Student: The target is a TetR C-terminal domain-containing protein from Gemmiger sp.: MIGVIEEKAAGMNVREEDKAFIAHFYKYAFVGLMLEWIGRGMKEDPTTIIERVSIVTHGDIIKSLENFKTHNKF

The starting binder is a nanobody: QVQLQESGGGLVQPGGSLRLSCAASGSTSGILAMGWYRQVPGKERELVATILNTGRPGFADSARGRFTISRGNAKNTVYLQMNNLKPEDTAVYYCWSLDLDYFPSMTWGQGTQVTVSS

A model of the two together, with the target as the first chain:
């Protein structure tokens, strides 16, 4: 996730700690979903999980970066 | 970023065996899982096998019992051993990887053709 955050934050003035927090937050969610998939024996197609994560997060990473900027005043 | 290179495809008679290889290069430290899909032209791709960074394998029902998946000594290469091949196994086989630094993005190889025909 940190790689995705860095790409989307390019040209934005966002603190490194805020980018790391966003990446950490989504990492836990993804790991949880992967652990459930693993617990079911890894028989399911993981691309369906990845596509659903993409749908859920669509536009949200940019919005989260923008929200951190407004909370930092100036 | 991760790059994947497949090899080992080819023509084989029914009942034969092939071993596919997938070498990962680039920023590989965040790879959680690697595996194989296959696609027959005009059909949807299907999962064949997965291997975790821990070495734990998983298989689709069509591959169970005939195929094995393993990691090489360097752990950046994954092998699919396919035994007792059938004409139904004819497809383009794609290596894939999931990376914790780049999820929800997946990385795909170019594919290697496996043809099972007498």
């Amino acid at each position: 996730m940190i790689g995705v955050i860095e790409e989307k934050a390019a040209g934005m003035n966002v603190r490194e700690e805020d980018k790391a927090f966003i990446a950490h937050f989504y990492k836990y969610a993804f790991v949880g979903l992967m652990l459930e998939w693993i617990g079911r024996g890894m028989k399911e197609d993981p691309t369906t999980i990845i596509e659903r994560v993409s749908i859920v997060t669509h536009g949200d990473i940019i919005k989260s970066l923008e929200n951190f900027k407004t909370h930092n005043k100036f | 970023q991760v790059q994947l290179q497949e090899s080992g495809g080819g023509l084989v008679q029914p009942g034969g065996s092939l071993r596919l290889s997938c070498a990962a290069s680039g920023s590989t430290s965040g790879i959680l899982a690697m595996g194989w899909y296959r696609q027959v032209p005009g059909k949807e791709r299907e999962l064949v096998a997965t291997i975790l960074n821990t070495g734990r394998p998983g298989f689709a029902d069509s591959a169970r019992g005939r195929f094995t998946i393993s990691r090489g000594n360097a752990k950046n290469t994954v092998y699919l051993q396919m035994n007792n091949l059938k004409p139904e196994d004819t497809a383009v086989y794609y290596c894939w990887s999931l990376d914790l630094d780049y999820f929800p993005s997946m990385t795909w190889g170019q594919g290697t053709q496996v043809t099972v025909s007498s």

Where do they meet?

Tutor: The structures and binding effects here are all computed, not measured. Numbering runs sequentially along each chain, without an antibody scheme. The site is largely helical, with hydrophobic target residues Phe30, Met34, Trp37, Ile38 and Ile50, and includes the target's N-terminus and its Met42 to Asp45 loop. The binder uses all three CDRs and part of its framework.

Student: In CDR1, Leu32 rests against target Met34. Is the binder worse after Leu32Phe?

Tutor: No, it is predicted to bind about the same, so the starting design remains the incumbent, our best so far. The ring keeps Met34 and reaches target Ile38. Salt bridges appear elsewhere, perhaps offset by lost backbone hydrogen bonds to the target's N-terminus.

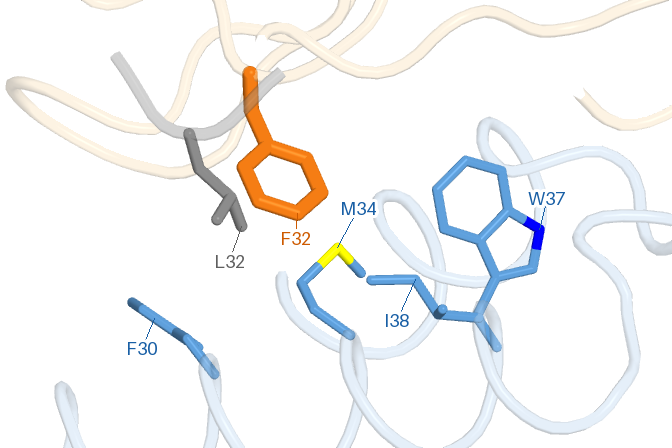
Leu32Phe, with the old side chain gray, the new one orange, and target Phe30, Met34, Trp37 and Ile38 blue. The close-ups each come from a single predicted structure, whose polar contacts are dashed; the description keeps to bonds found in a majority of the models.

Student: In CDR3, Leu98 touches target Ile50. Does Leu98Phe give the target a stronger partner?

Tutor: No, a weaker one is predicted. No reliable pose emerges, so contacts cannot explain it, though the ring may be too bulky.

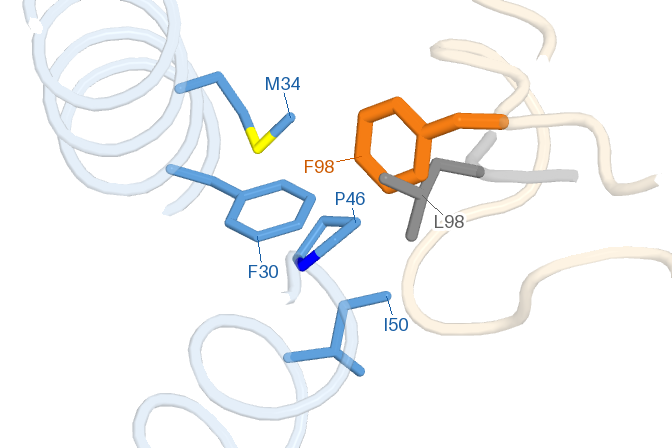
Leu98Phe with target Phe30, Met34, Pro46 and Ile50.

Student: In CDR2, Thr50 touches target Trp37 and Met42, while Arg56 meets Met42 and hydrogen-bonds to the target's Ile38 backbone. Evaluate Thr50Ser+Arg56Gln: better, worse or equivalent?

Tutor: Equivalent, by prediction. Ser50 keeps Trp37, and Gln56 only grazes Ile38 and Met42, suggesting that the arginine's hydrogen bond is dispensable here.

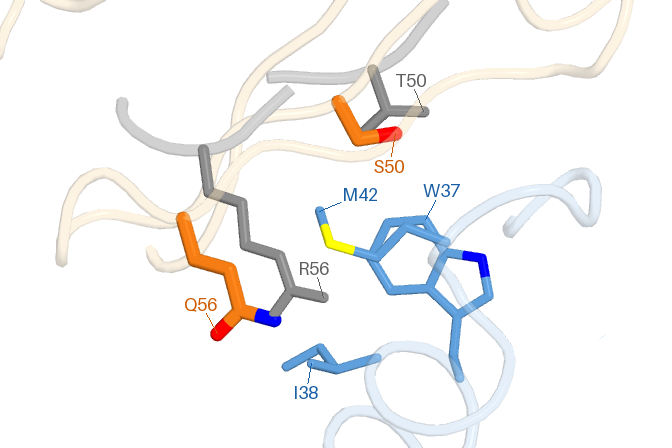
Thr50Ser+Arg56Gln with target Trp37, Ile38 and Met42.

Student: CDR3's Asp101 forms backbone hydrogen bonds with target Met1, Ile2 and Gly3. Is binding lost with Asp101Asn?

Tutor: No, predicted binding is preserved. Asparagine makes the same bonds, presumably because pairing between backbones needs no side-chain charge.

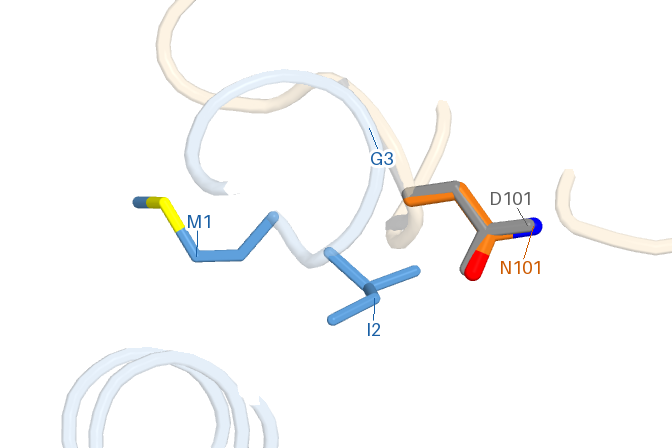
Asp101Asn with target Met1, Ile2 and Gly3.

Student: Back to the binder's Leu98, against target Ile50. Could Leu98Met weaken the interaction?

Tutor: Unlikely; it is expected to stay similar. The flexible methionine reaches target Phe30, Met34 and Pro46 as well as Ile50, yet touching more residues brings no advantage. The starting design stays.

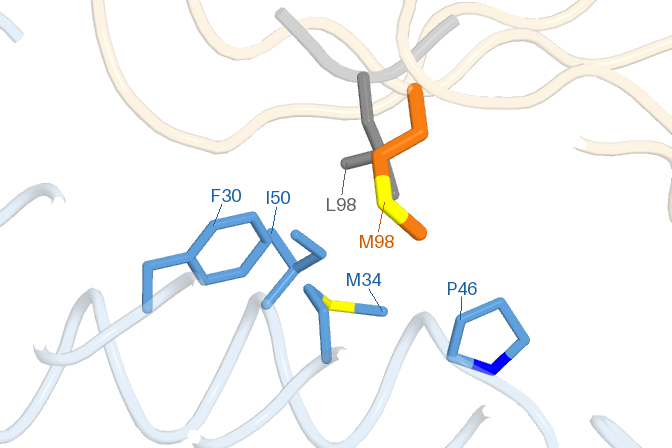
Leu98Met with target Phe30, Met34, Pro46 and Ile50.

Student: CDR3's Met106 lies against target Thr47 and Ile50. Is the binder worse after Met106Gln?

Tutor: No, it is predicted to bind better, and this variant becomes the incumbent. Gln106 keeps Ile50, binder Trp96 gains Thr47, and binder Phe103 gains target Val4, although some N-terminal backbone bonds go. A polar amide may suit this spot near threonine better than methionine does.

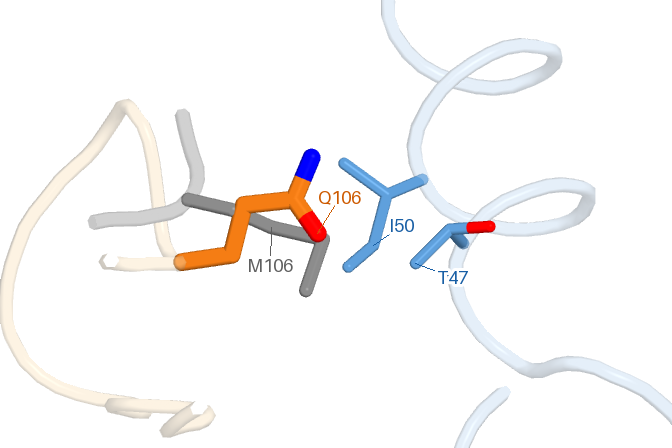
Met106Gln with target Thr47 and Ile50.

Student: In this incumbent, Leu32 touches target Met34, and Leu98 touches target Phe30, Met34 and Ile50. Does Leu32Phe+Leu98Val make a stronger partner?

Tutor: Yes, a far stronger one is predicted, and both edits join the incumbent. Phe32 keeps Met34, while Val98 keeps Phe30 and Ile50. Binder Thr50, Leu52 and Trp96 gain target Pro46, Trp37 and Ile50, respectively. Compact valine may let its neighbours settle closer, but neither edit can take sole credit.

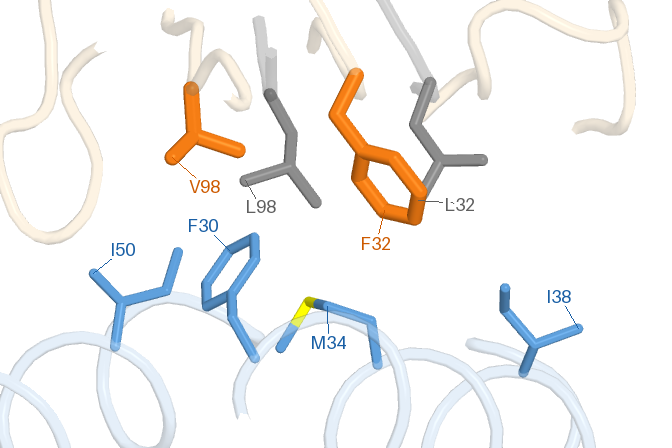
Leu32Phe+Leu98Val with target Phe30, Met34, Ile38 and Ile50.

Student: Binder Thr50 now touches target Trp37 and Pro46, and CDR3's Phe103 nestles among target Met1, Tyr26, Lys27 and Phe30. How does Thr50Ala+Phe103Gln rate: better, worse or equivalent?

Tutor: A far worse binder, as modelled. The pose shifts, Ala50 meets target Met42, and Gln103 merely brushes target Met1 and Val4. Losing the aromatic packing is a plausible cause, though the alanine may contribute.

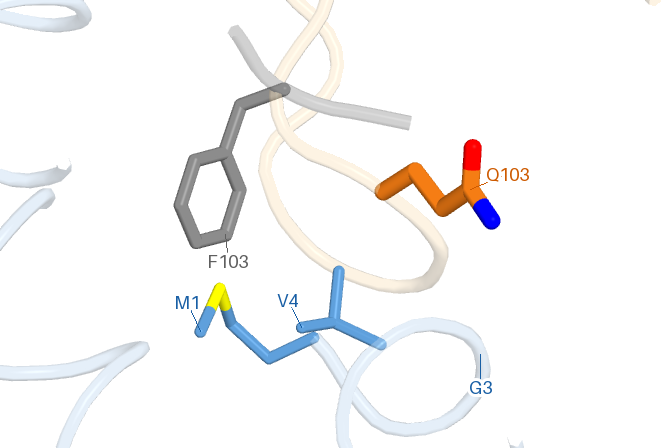
Phe103Gln with target Met1, Gly3 and Val4, the old binder overlaid on the new pose.

Student: Binder Phe32 touches target Met34, and CDR3's Tyr102 covers target Gly3 and Val4. Is binding lost with Phe32Asp+Tyr102Phe?

Tutor: Yes, predicted binding declines. The binder shifts, putting Asp32 against target Phe30 and leaving Phe102 just within reach of target His58. A charge on a hydrophobic surface is probably costly, but the missing hydroxyl could matter too.

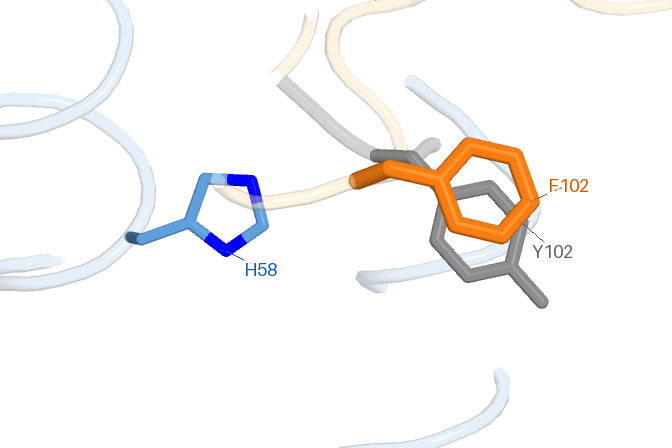
Tyr102Phe with target His58, the old binder overlaid on the new pose.

Student: Binder Val98 contacts target Phe30 and Ile50, and Gln106 contacts target Thr47 and Ile50. Could Val98Leu+Gln106Leu weaken the interaction?

Tutor: Yes, it is expected to weaken it greatly. Leu106 keeps both contacts, but Leu98 loses Phe30, and binder Thr50, Leu52 and Trp96 lose some packing. That fits a preference for compactness at 98 and polarity at 106, without separating them.

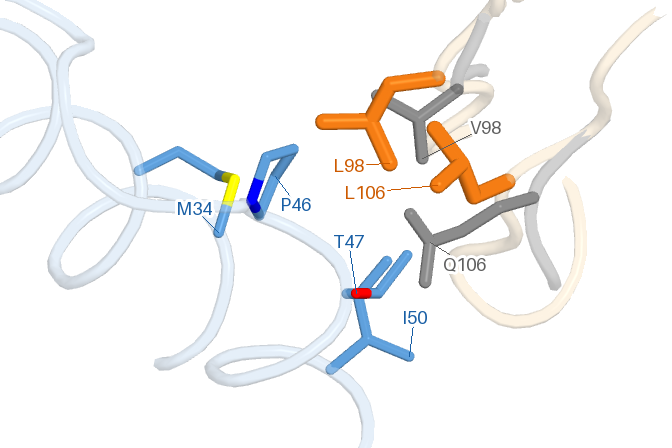
Val98Leu+Gln106Leu with target Met34, Pro46, Thr47 and Ile50, the old binder overlaid on the new pose.

Student: CDR2's Gly58 scarcely reaches target Met42. Is the binder worse than the incumbent after Gly58Phe?

Tutor: Yes, it is predicted to bind worse. The ring lies against target Met42 and Lys43, but framework Leu47 loses target Asp45 and Pro46, and binder Thr50 loses target Trp37. The added bulk may prop the surfaces apart.

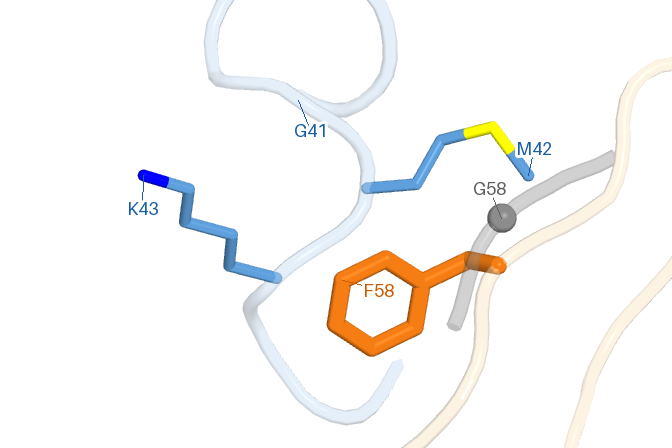
Gly58Phe with target Gly41, Met42 and Lys43.

Student: Next door, binder Phe59 skims target Met42 and Lys43. Does Phe59Tyr give the target a stronger partner?

Tutor: No, an equivalent one is predicted, and the incumbent stays. Tyrosine is equally peripheral, so its hydroxyl probably has little to engage.

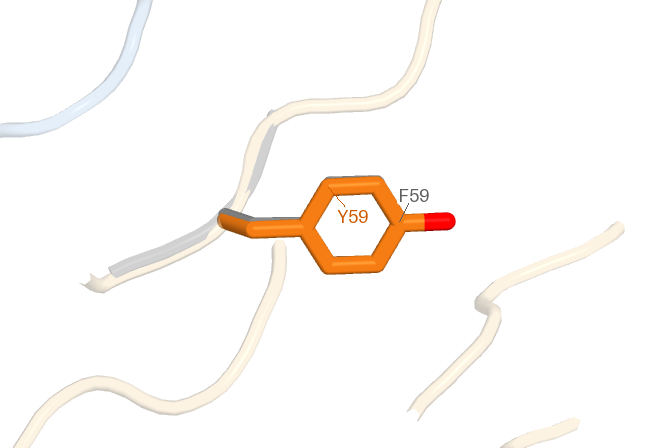
Phe59Tyr, with no target residue near enough to draw.

Student: Binder Thr50 sits against target Trp37 and Pro46. Evaluate Thr50Met: better, worse or equivalent?

Tutor: Far worse, by prediction. Met50 keeps Trp37 and trades Pro46 for target Met42, while binder Leu47 and Leu52 lose contacts. Since serine is tolerated in an earlier pair, this position seems to have room only for a short side chain.

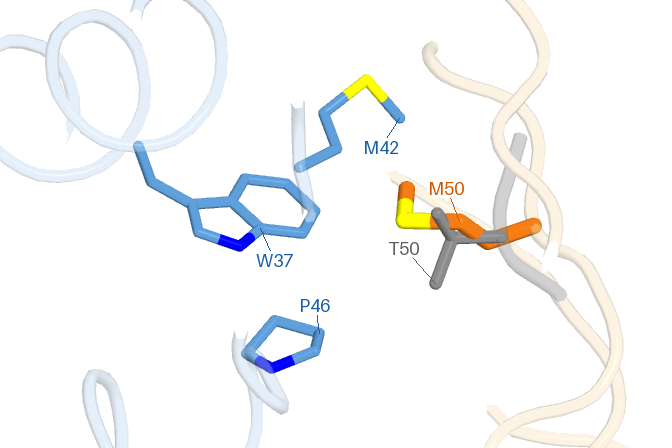
Thr50Met with target Trp37, Met42 and Pro46.

Student: CDR3's Leu100 touches target Phe30 and pairs with the backbone of target Met1. Is binding lost with Leu100Phe?

Tutor: Yes, computed binding declines sharply. The ring reaches target Lys27, Phe30 and Val31, but the Met1 bond disappears, as does binder Asp101's bond to target Ile2. The larger side chain may push CDR3 out of line with the target's N-terminus.

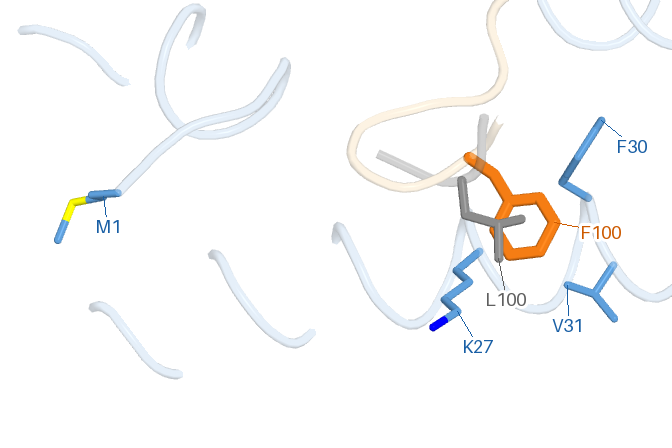
Leu100Phe with target Met1, Lys27, Phe30 and Val31.

Student: Binder Val98 rests on target Phe30 and Ile50. Could Val98Tyr weaken the interaction?

Tutor: Yes, a large loss is predicted. Tyr98 keeps Ile50 and swaps Phe30 for target Met34. Binder Trp96 loses Ile50, and binder Leu100 loses target Met1 and Phe30. Together with the phenylalanine result, this suggests that rings crowd position 98.

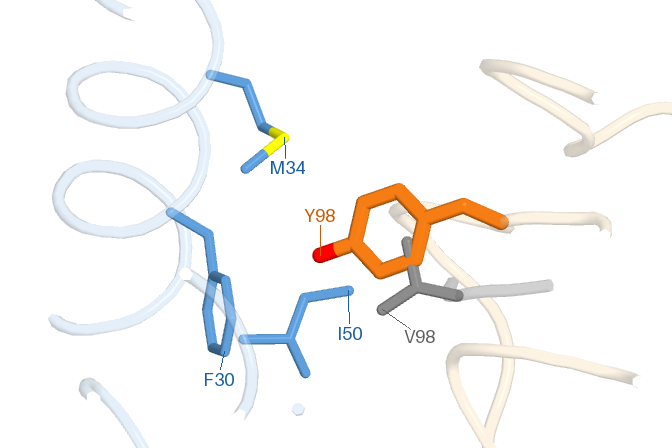
Val98Tyr with target Phe30, Met34 and Ile50.

Student: Binder Arg56 hydrogen-bonds to target Ile38 and leans on it and Met42, while CDR3's Pro104 touches target Val53 and Ser54. Is the binder worse after Arg56Leu+Pro104Thr?

Tutor: Yes, it binds worse in the prediction. Leu56 retains only Met42, and Thr104 only Ser54. Contacts also rearrange along CDR3, so proline's rigidity may help shape that loop, although either edit could be responsible.

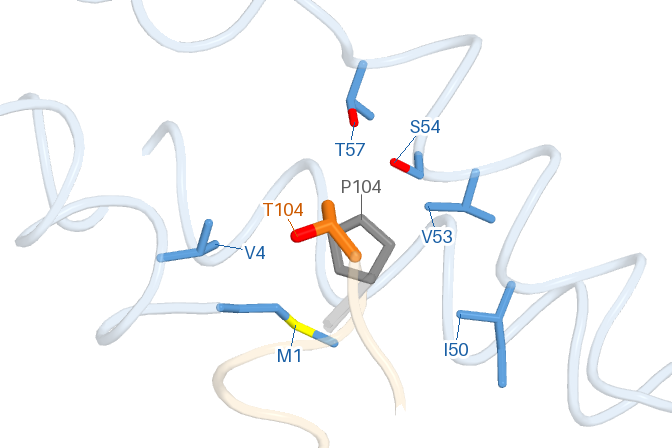
Pro104Thr with target Met1, Val4, Ile50, Val53, Ser54 and Thr57.

Student: CDR2's Leu52 spans target Trp37, Ile38 and Met42, sharing the latter two with binder Arg56. Does Leu52Tyr+Arg56Ile make a stronger partner?

Tutor: No, a weaker one is expected. Tyr52 loses Trp37, and Ile56 keeps only Met42, without the hydrogen bond. Tyrosine may fit poorly, or position 56 may prefer a polar residue, given that glutamine is tolerated there.

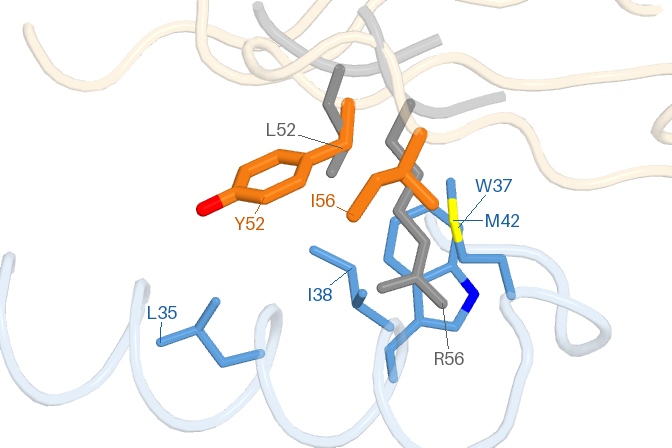
Leu52Tyr+Arg56Ile with target Leu35, Trp37, Ile38 and Met42.

Student: CDR3's Ser105 has no consistent contact with the target. Is Ser105Arg better, worse or equivalent?

Tutor: Equivalent, as modelled, so it is not kept. Arg105 forms a salt bridge with target Glu7, whose benefit may be cancelled by the cost of shedding water and immobilizing a long side chain.

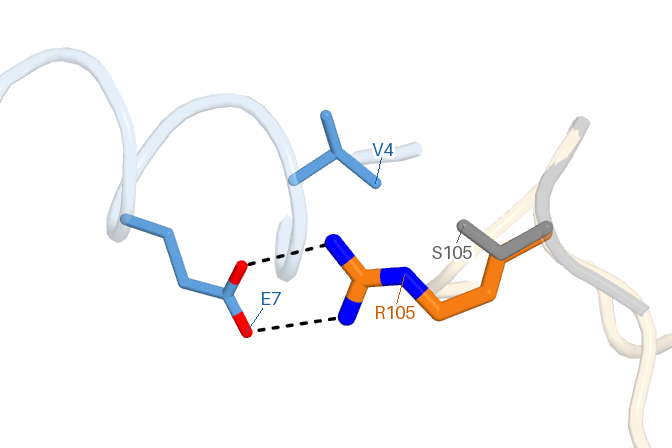
Ser105Arg with target Val4 and Glu7.

Student: Which design is best overall?

Tutor: The incumbent carrying Leu32Phe+Leu98Val+Met106Gln. It is predicted to bind far better than the start, with moderate confidence in its modelled interface. Its sequence is: QVQLQESGGGLVQPGGSLRLSCAASGSTSGIFAMGWYRQVPGKERELVATILNTGRPGFADSARGRFTISRGNAKNTVYLQMNNLKPEDTAVYYCWSVDLDYFPSQTWGQGTQVTVSS

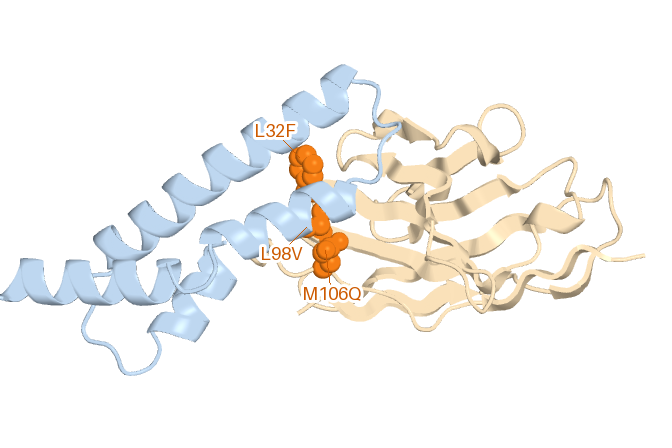
The final complex, with the target pale blue, the binder pale orange, and the side chains from Leu32Phe+Leu98Val+Met106Gln as orange spheres.

Student: What does this target want from a binder?

Tutor: The predictions favor closely fitting hydrophobic side chains of the appropriate size. In CDR3, that means compact Val98 against target Phe30 and Ile50, Leu100 and aromatic Phe103 around Phe30, and Pro104 against target Val53 and Ser54. Polar glutamine is preferred at binder position 106. The backbones of binder residues 100 and 101 hold the target's N-terminus, with either aspartate or asparagine serving at 101.

Elsewhere, they favor a hydrophobic residue at binder position 32 against target Met34, and short Thr50, Leu52 and a polar residue at 56 around target Trp37, Ile38 and Met42. Several of these preferences rest on paired edits. Binder Tyr37, Leu47, Trp96 and Trp108 cover target Asp45 to Thr47, though no variant tests them.

The predictions argue against rings at binder positions 58, 98 and 100, a long side chain at 50 and, less certainly, a negative charge at 32 or a polar replacement for Phe103. Above all, avoid bulk that gains a contact while dislodging its neighbours.